Target: a gamma carbonic anhydrase family protein from Actinomycetota, possibly a single domain of it: MAVYALGDQVPDLHPSAYVHPQATVIGSVVLGAGASVWPGAVLRGDYGTITVGARTSVQDGTVVHTRRYATGLTLLRS

Starting nanobody, numbered sequentially along the chain: EVQLVESGGGLVQPGGSLRLSCAASDYLDDTYVVGWYRQAPGKGREFVAAIVYRGRSNYADSVKGRFTISRDNSKNTVYLQMNSLRAEDTAVYYCAARRITDREYKYWGQGTQVTVSS

In silico complex, binder last:
Amino acid sequence: MAVYALGDQVPDLHPSAYVHPQATVIGSVVLGAGASVWPGAVLRGDYGTITVGARTSVQDGTVVHTRRYATGLTLLRS
Amino acid sequence: EVQLVESGGGLVQPGGSLRLSCAASDYLDDTYVVGWYRQAPGKGREFVAAIVYRGRSNYADSVKGRFTISRDNSKNTVYLQMNSLRAEDTAVYYCAARRITDREYKYWGQGTQVTVSS
Repeated sequence: MAVYALGDQVPDLHPSAYVHPQATVIGSVVLGAGASVWPGAVLRGDYGTITVGARTSVQDGTVVHTRRYATGLTLLRS
Repeated sequence: EVQLVESGGGLVQPGGSLRLSCAASDYLDDTYVVGWYRQAPGKGREFVAAIVYRGRSNYADSVKGRFTISRDNSKNTVYLQMNSLRAEDTAVYYCAARRITDREYKYWGQGTQVTVSS
């Protein structure tokens, strides 16, 4: 299972998005149209929101998480 | 294996409405994307609309404002409400499903014919 809620924080997925089975998406993560998340990547939106922009590819092994001091991150097309 | 059955197609006049249904044989959990595609004679299959269980809907530009995709999880059914129909909407409409972890739609219905004609 590649997509996880963190309590009430549930990933918001565009219907055209793709999450590889070996990727991990947790909590407040927004995947835009055509966004993709690849093997070994970890996106954890616990203190705030990670937004993956349209057609943005989160490459293999990428680790992104929010912090108490940085509660919003936007990833753009690669 | 998920089986999808479309219904609700038919003949309708321009400006009219139809509601298509896509019934799934098995429960589609919140990791599934369900979509509608259409194919007119002599053309390739064209995206129409898609919905994620607890997420967003997406529409082709040609149908925005006229078509609405929705789902009824208690009936395991996805609907396509088609309003303001035009001749160019004439096609066989297919329901399709994939998990968010699949690159391609793996489950397809047999299609339902929609004909918009005077």

All structures and outcomes here are computed by comparing predicted complexes, and none is measured.

## Trial 1: R103F

I'd call R103F a heavy loser for predicted binding. In the starting design, the binder's R103 sits in CDR3 and rests against the target's Y18. Phenylalanine could in principle stack with a tyrosine, but it lacks arginine's charge and flexibility. The variant cannot be placed reliably on the target, so its contacts are unknown. The starting design remains the best design so far.

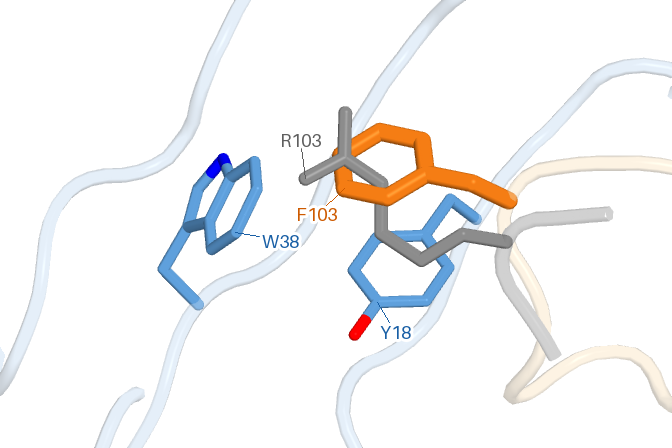
R103F near target Y18 and W38, with the old side chain in gray, the new one in orange and target residues in blue. The close-ups each come from a single predicted structure, whose polar contacts are dashed; the discussion ignores those that don't recur across predictions.

## Trial 2: N58S

After N58S, the binder is predicted to bind about as before. N58, in CDR2, lies against the target's H14 and P15. The smaller serine keeps both contacts and adds a hydrogen bond to H14. That bond brings no clear gain, perhaps because a polar group at a protein surface can bond about as well with water. The replacement is not kept.

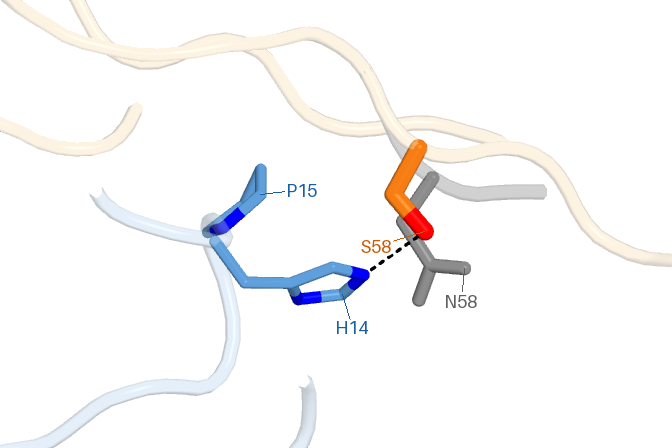
N58S beside target H14 and P15.

## Trial 3: R98H

R98H appears strongly detrimental to predicted binding. The binder's R98, in CDR3, hydrogen bonds to the backbone of target P15 and A17. Arginine suits this job because its long side chain ends in a group that can donate to several carbonyl oxygens at once. Histidine is shorter and probably cannot span the same sites. No dependable complex emerges, and R98 stays.

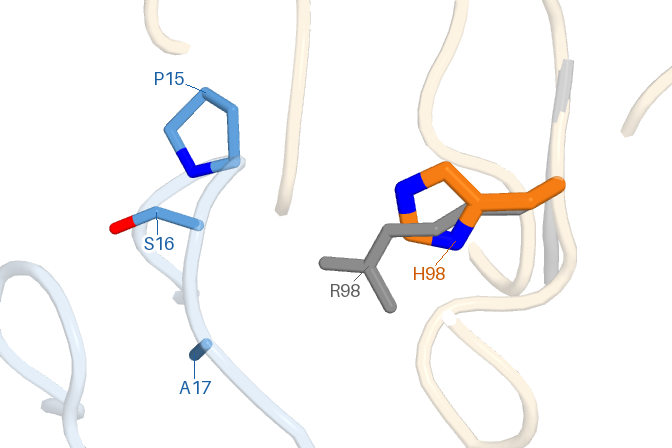
R98H laid onto the earlier design's pose, with target P15, S16 and A17.

## Trial 4: T101P

I'd call T101P a large loss for modelled binding. T101, in the binder's CDR3, touches the target's P21. Its neighbor I100 pairs backbone to backbone with target V19. Proline removes a backbone NH and restricts the chain, which may disturb that pairing, although the variant's position is too uncertain to tell. Threonine is retained.

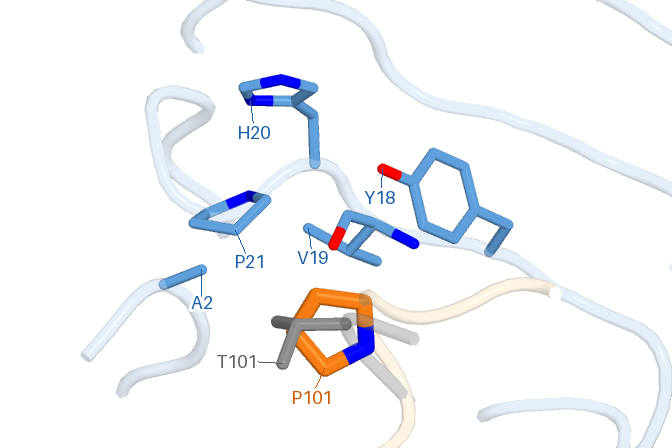
T101P laid onto the earlier design's pose, with target A2 and Y18 through P21.

## Trial 5: N58P

After N58P, the binder is expected to bind far more loosely. The asparagine's contacts with target H14 and P15 give way to an unresolved binding arrangement. Serine is tolerated here, so losing the amide alone is an unlikely cause. More plausibly, proline distorts the binder's backbone at the end of CDR2 or removes polarity that the site needs. The replacement is dropped.

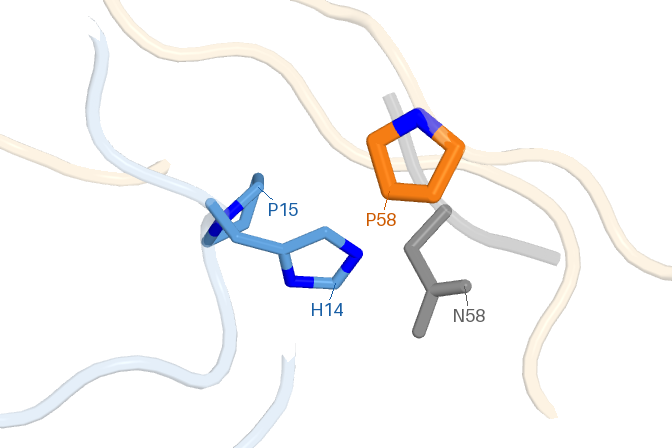
N58P next to target H14 and P15.

## Trial 6: R103L

R103L appears very damaging to computed binding. Leucine offers the target's Y18 a compact hydrophobic surface in place of arginine's long, charged arm, and the prediction settles on no trustworthy placement. Together with phenylalanine, this suggests that hydrophobic contact is not enough at this position. The binder keeps R103.

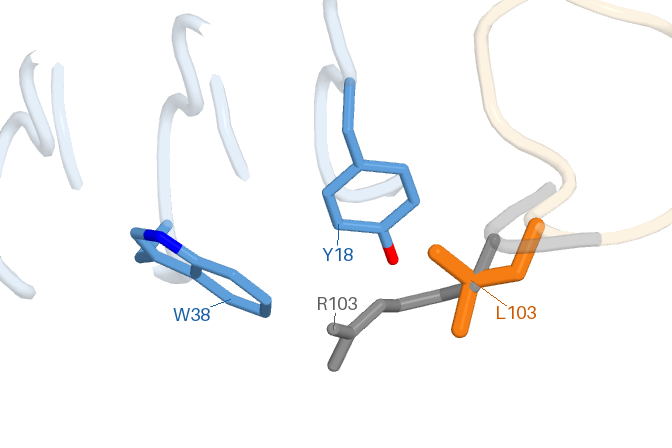
R103L with target Y18 and W38.

## Trial 7: T101M

I'd call T101M a loser for predicted binding, though by less than T101P. Methionine replaces the short, branched threonine beside target P21 with a long, flexible chain, and the docking becomes uncertain. It leaves the backbone NH intact, so proline's backbone chemistry cannot be the whole story here. Threonine's size or hydroxyl may matter too, and it stays.

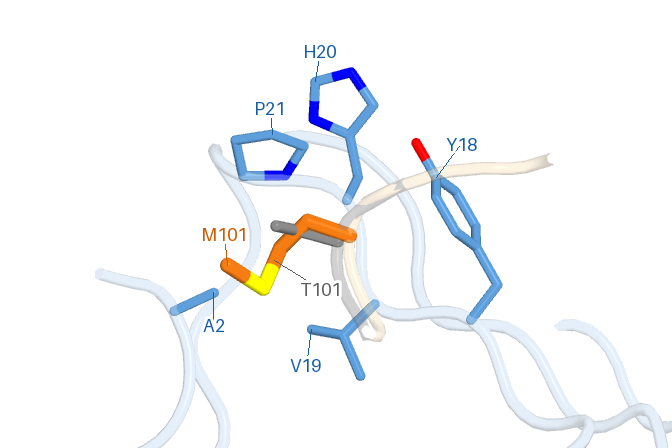
T101M near target A2 and Y18 through P21.

## Trial 8: R98N

After R98N, the modelled binder likely binds much more loosely. Asparagine can donate hydrogen bonds, but it is uncharged and far shorter than the arginine that reaches the backbone of target P15 and A17. As with histidine, there is no reliable complex to inspect. Polarity alone seems insufficient, and R98 is retained.

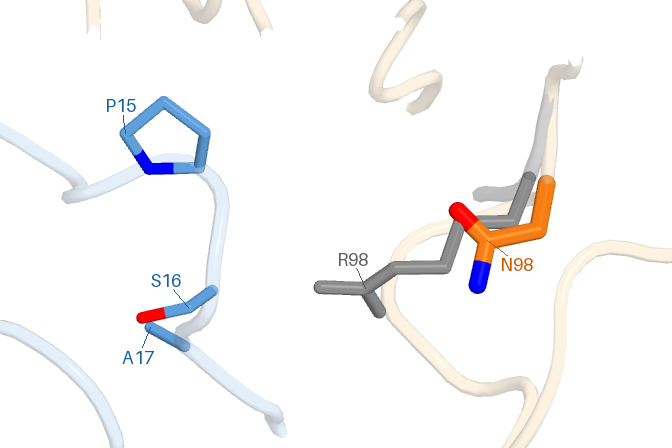
R98N laid onto the earlier design's pose, with target P15, S16 and A17.

## Trial 9: R56H

R56H appears detrimental to predicted binding. The binder's R56, in CDR2, forms a salt bridge with target D12, leans on H14 and hydrogen bonds to the backbone of L31. Histidine is shorter and mostly neutral, so it is unlikely to serve all these partners. Its actual contacts cannot be read from the uncertain model. The replacement is set aside.

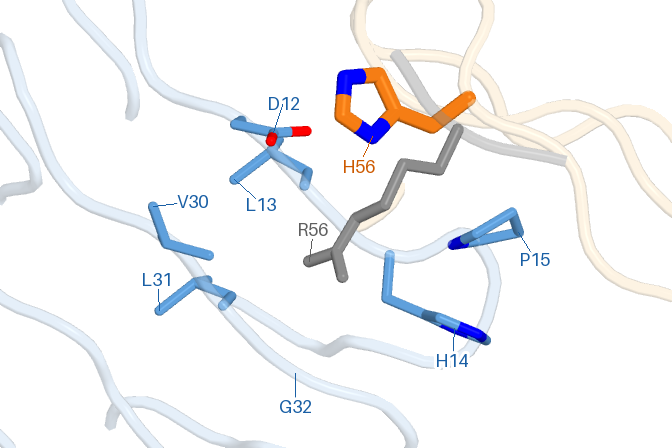
R56H laid onto the earlier design's pose, with target D12 through P15 and V30 through G32.

## Trial 10: R103E

I'd call R103E a major loss for expected binding. Glutamate reverses the charge of the binder side chain that meets target Y18, and no convincing pose results. Aromatic, aliphatic and acidic substitutes all fare badly, which points to arginine's positive charge or shape. A cation–π interaction with the tyrosine is one possibility, though unproven. The starting design is still the best design so far.

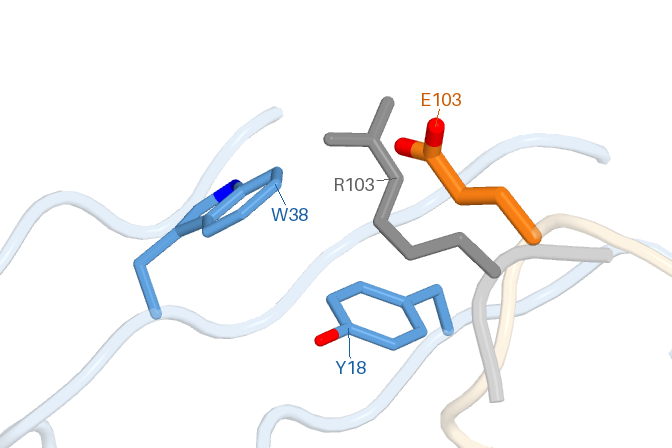
R103E laid onto the earlier design's pose, with target Y18 and W38.

## Trial 11: N58D

After N58D, the binder is predicted to bind tighter. Aspartate has nearly the same shape as asparagine and touches the same target residues, H14 and P15, so the contacts do not explain the gain. Its negative charge may complement the histidine, but no new hydrogen bond or salt bridge is seen. N58D is carried forward in the best design so far.

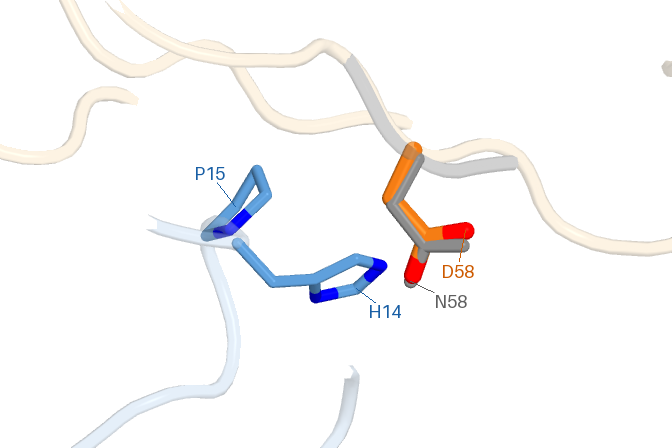
N58D beside target H14 and P15.

## Trial 12: V52T

V52T appears beneficial to modelled binding, relative to the N58D design. In that design, the binder's V52 in CDR2 touches target L13 and P15. Threonine keeps the branched shape, trades a methyl for a hydroxyl and touches only P15.

Other contacts shift as well. The binder's R56 gains a hydrogen bond to the backbone of target D12 and now lies against L13, while losing a backbone-to-backbone bond with L13. The binder's I100 loses contact with target A17. The benefit may come from this resettling, since the new hydroxyl shows no bond to the target. The best design so far now carries V52T+N58D.

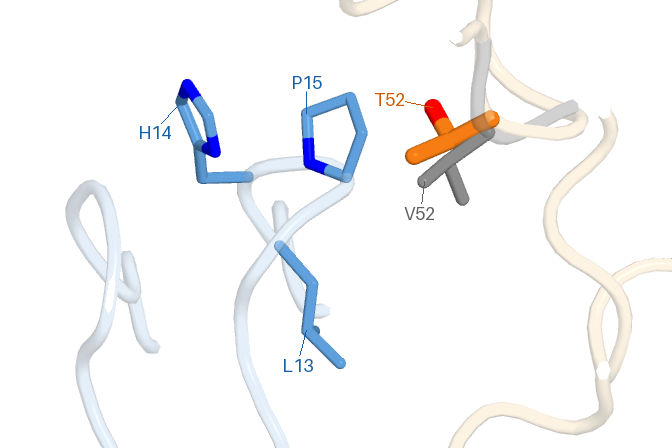
V52T with target L13, H14 and P15.

## Trial 13: T101L

I'd call T101L a severe loser for predicted binding against the V52T+N58D design. Threonine's contact with target P21 is exchanged for a bulkier, wholly nonpolar side chain, and the binder no longer has a well-defined position. Proline, methionine and leucine all lack the hydroxyl and all change the shape, so these trials cannot separate the two effects. T101 stays.

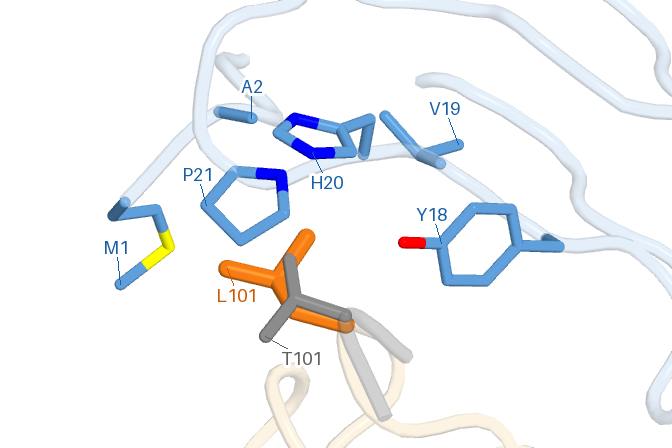
T101L near target M1, A2 and Y18 through P21.

## Trial 14: I100F

After I100F, the binder is expected to bind tighter. The binder's I100, in CDR3, rests against target L13 and shares a backbone hydrogen bond with V19. Phenylalanine preserves both. With the partners unchanged, the reason for the gain is unclear, though the broader ring may cover the hydrophobic leucine more fully. The best design so far becomes V52T+N58D+I100F.

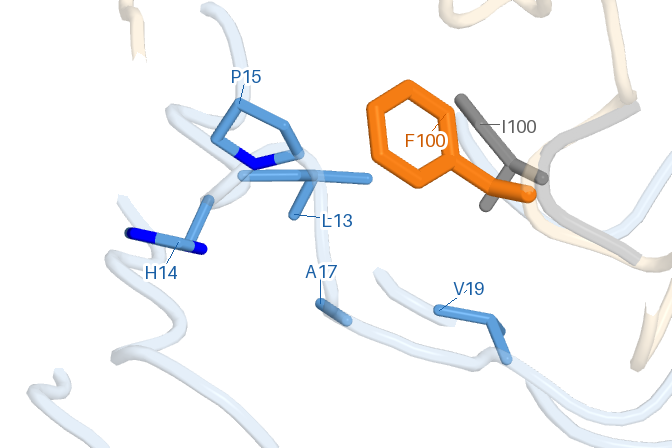
I100F with target L13, H14, P15, A17 and V19.

## Trial 15: R56P

R56P appears harmful to computed binding. In the best design so far, the binder's R56 makes a salt bridge with target D12, hydrogen bonds to the backbone of D12 and L31, and lies along D12, L13 and H14. Proline only grazes D12, L13 and P15, and the polar bonds are gone. Along with R56H, this suggests that the site needs a long, positively charged donor. The replacement is not kept.

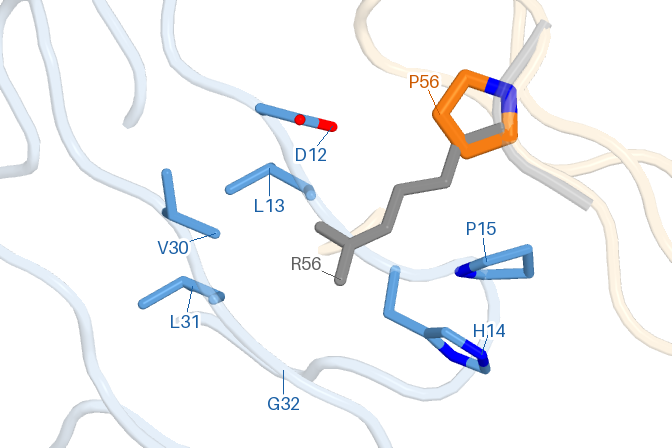
R56P with target D12 through P15 and V30 through G32.

## Trial 16: R98Y

I'd call R98Y a large loss for predicted binding. Tyrosine keeps a hydrogen bond to the backbone of target P15 but loses arginine's bond to A17. The binder's F100 picks up a contact with P15, which does not make up the difference. As with histidine and asparagine, the likely shortfall is that the side chain cannot match arginine's combination of reach, charge and multiple donors. R98 is retained.

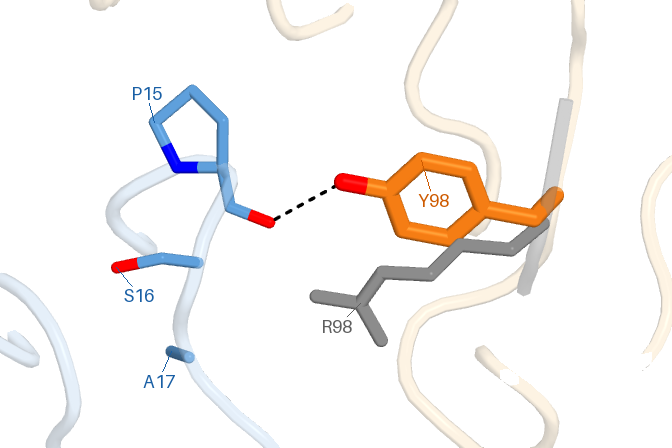
R98Y beside target P15, S16 and A17.

## Overall best design

The best design is V52T+N58D+I100F. It is predicted to bind far better than the starting nanobody, and its interface is modelled with confidence.

Final sequence: EVQLVESGGGLVQPGGSLRLSCAASDYLDDTYVVGWYRQAPGKGREFVAAITYRGRSDYADSVKGRFTISRDNSKNTVYLQMNSLRAEDTAVYYCAARRFTDREYKYWGQGTQVTVSS

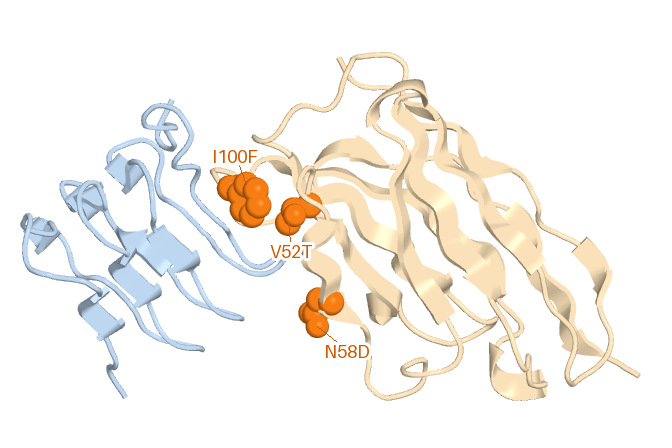
The whole final complex, with the target in pale blue, the binder in pale orange and the side chains that differ from the start as orange spheres.

## What this target wants from a binder

The predictions favor a binder that grips the target's loop from D12 to P21, using its backbone as well as its side chains. Arginines carry much of this interface. The binder's R56 pairs with target D12 and reaches the backbone of L31, R98 bridges the backbone of P15 and A17, and R103 rests against Y18. Every replacement tried at these positions lowers predicted binding.

Around target H14 and P15, the predictions favor small side chains and conservative changes: threonine over valine at binder position 52, and aspartate over asparagine or serine at 58. At 100 they favor phenylalanine against target L13, with the backbone bond to V19 preserved. At 101 they favor threonine beside target P21. The binder's V33 and A50 also meet P15, while T31 touches target M1 and R54 touches V10, but these positions are untested.

The changes to avoid, by these predictions, are giving up the arginines at 56, 98 or 103, placing proline at 56, 58 or 101, and putting a larger hydrophobic side chain at 101.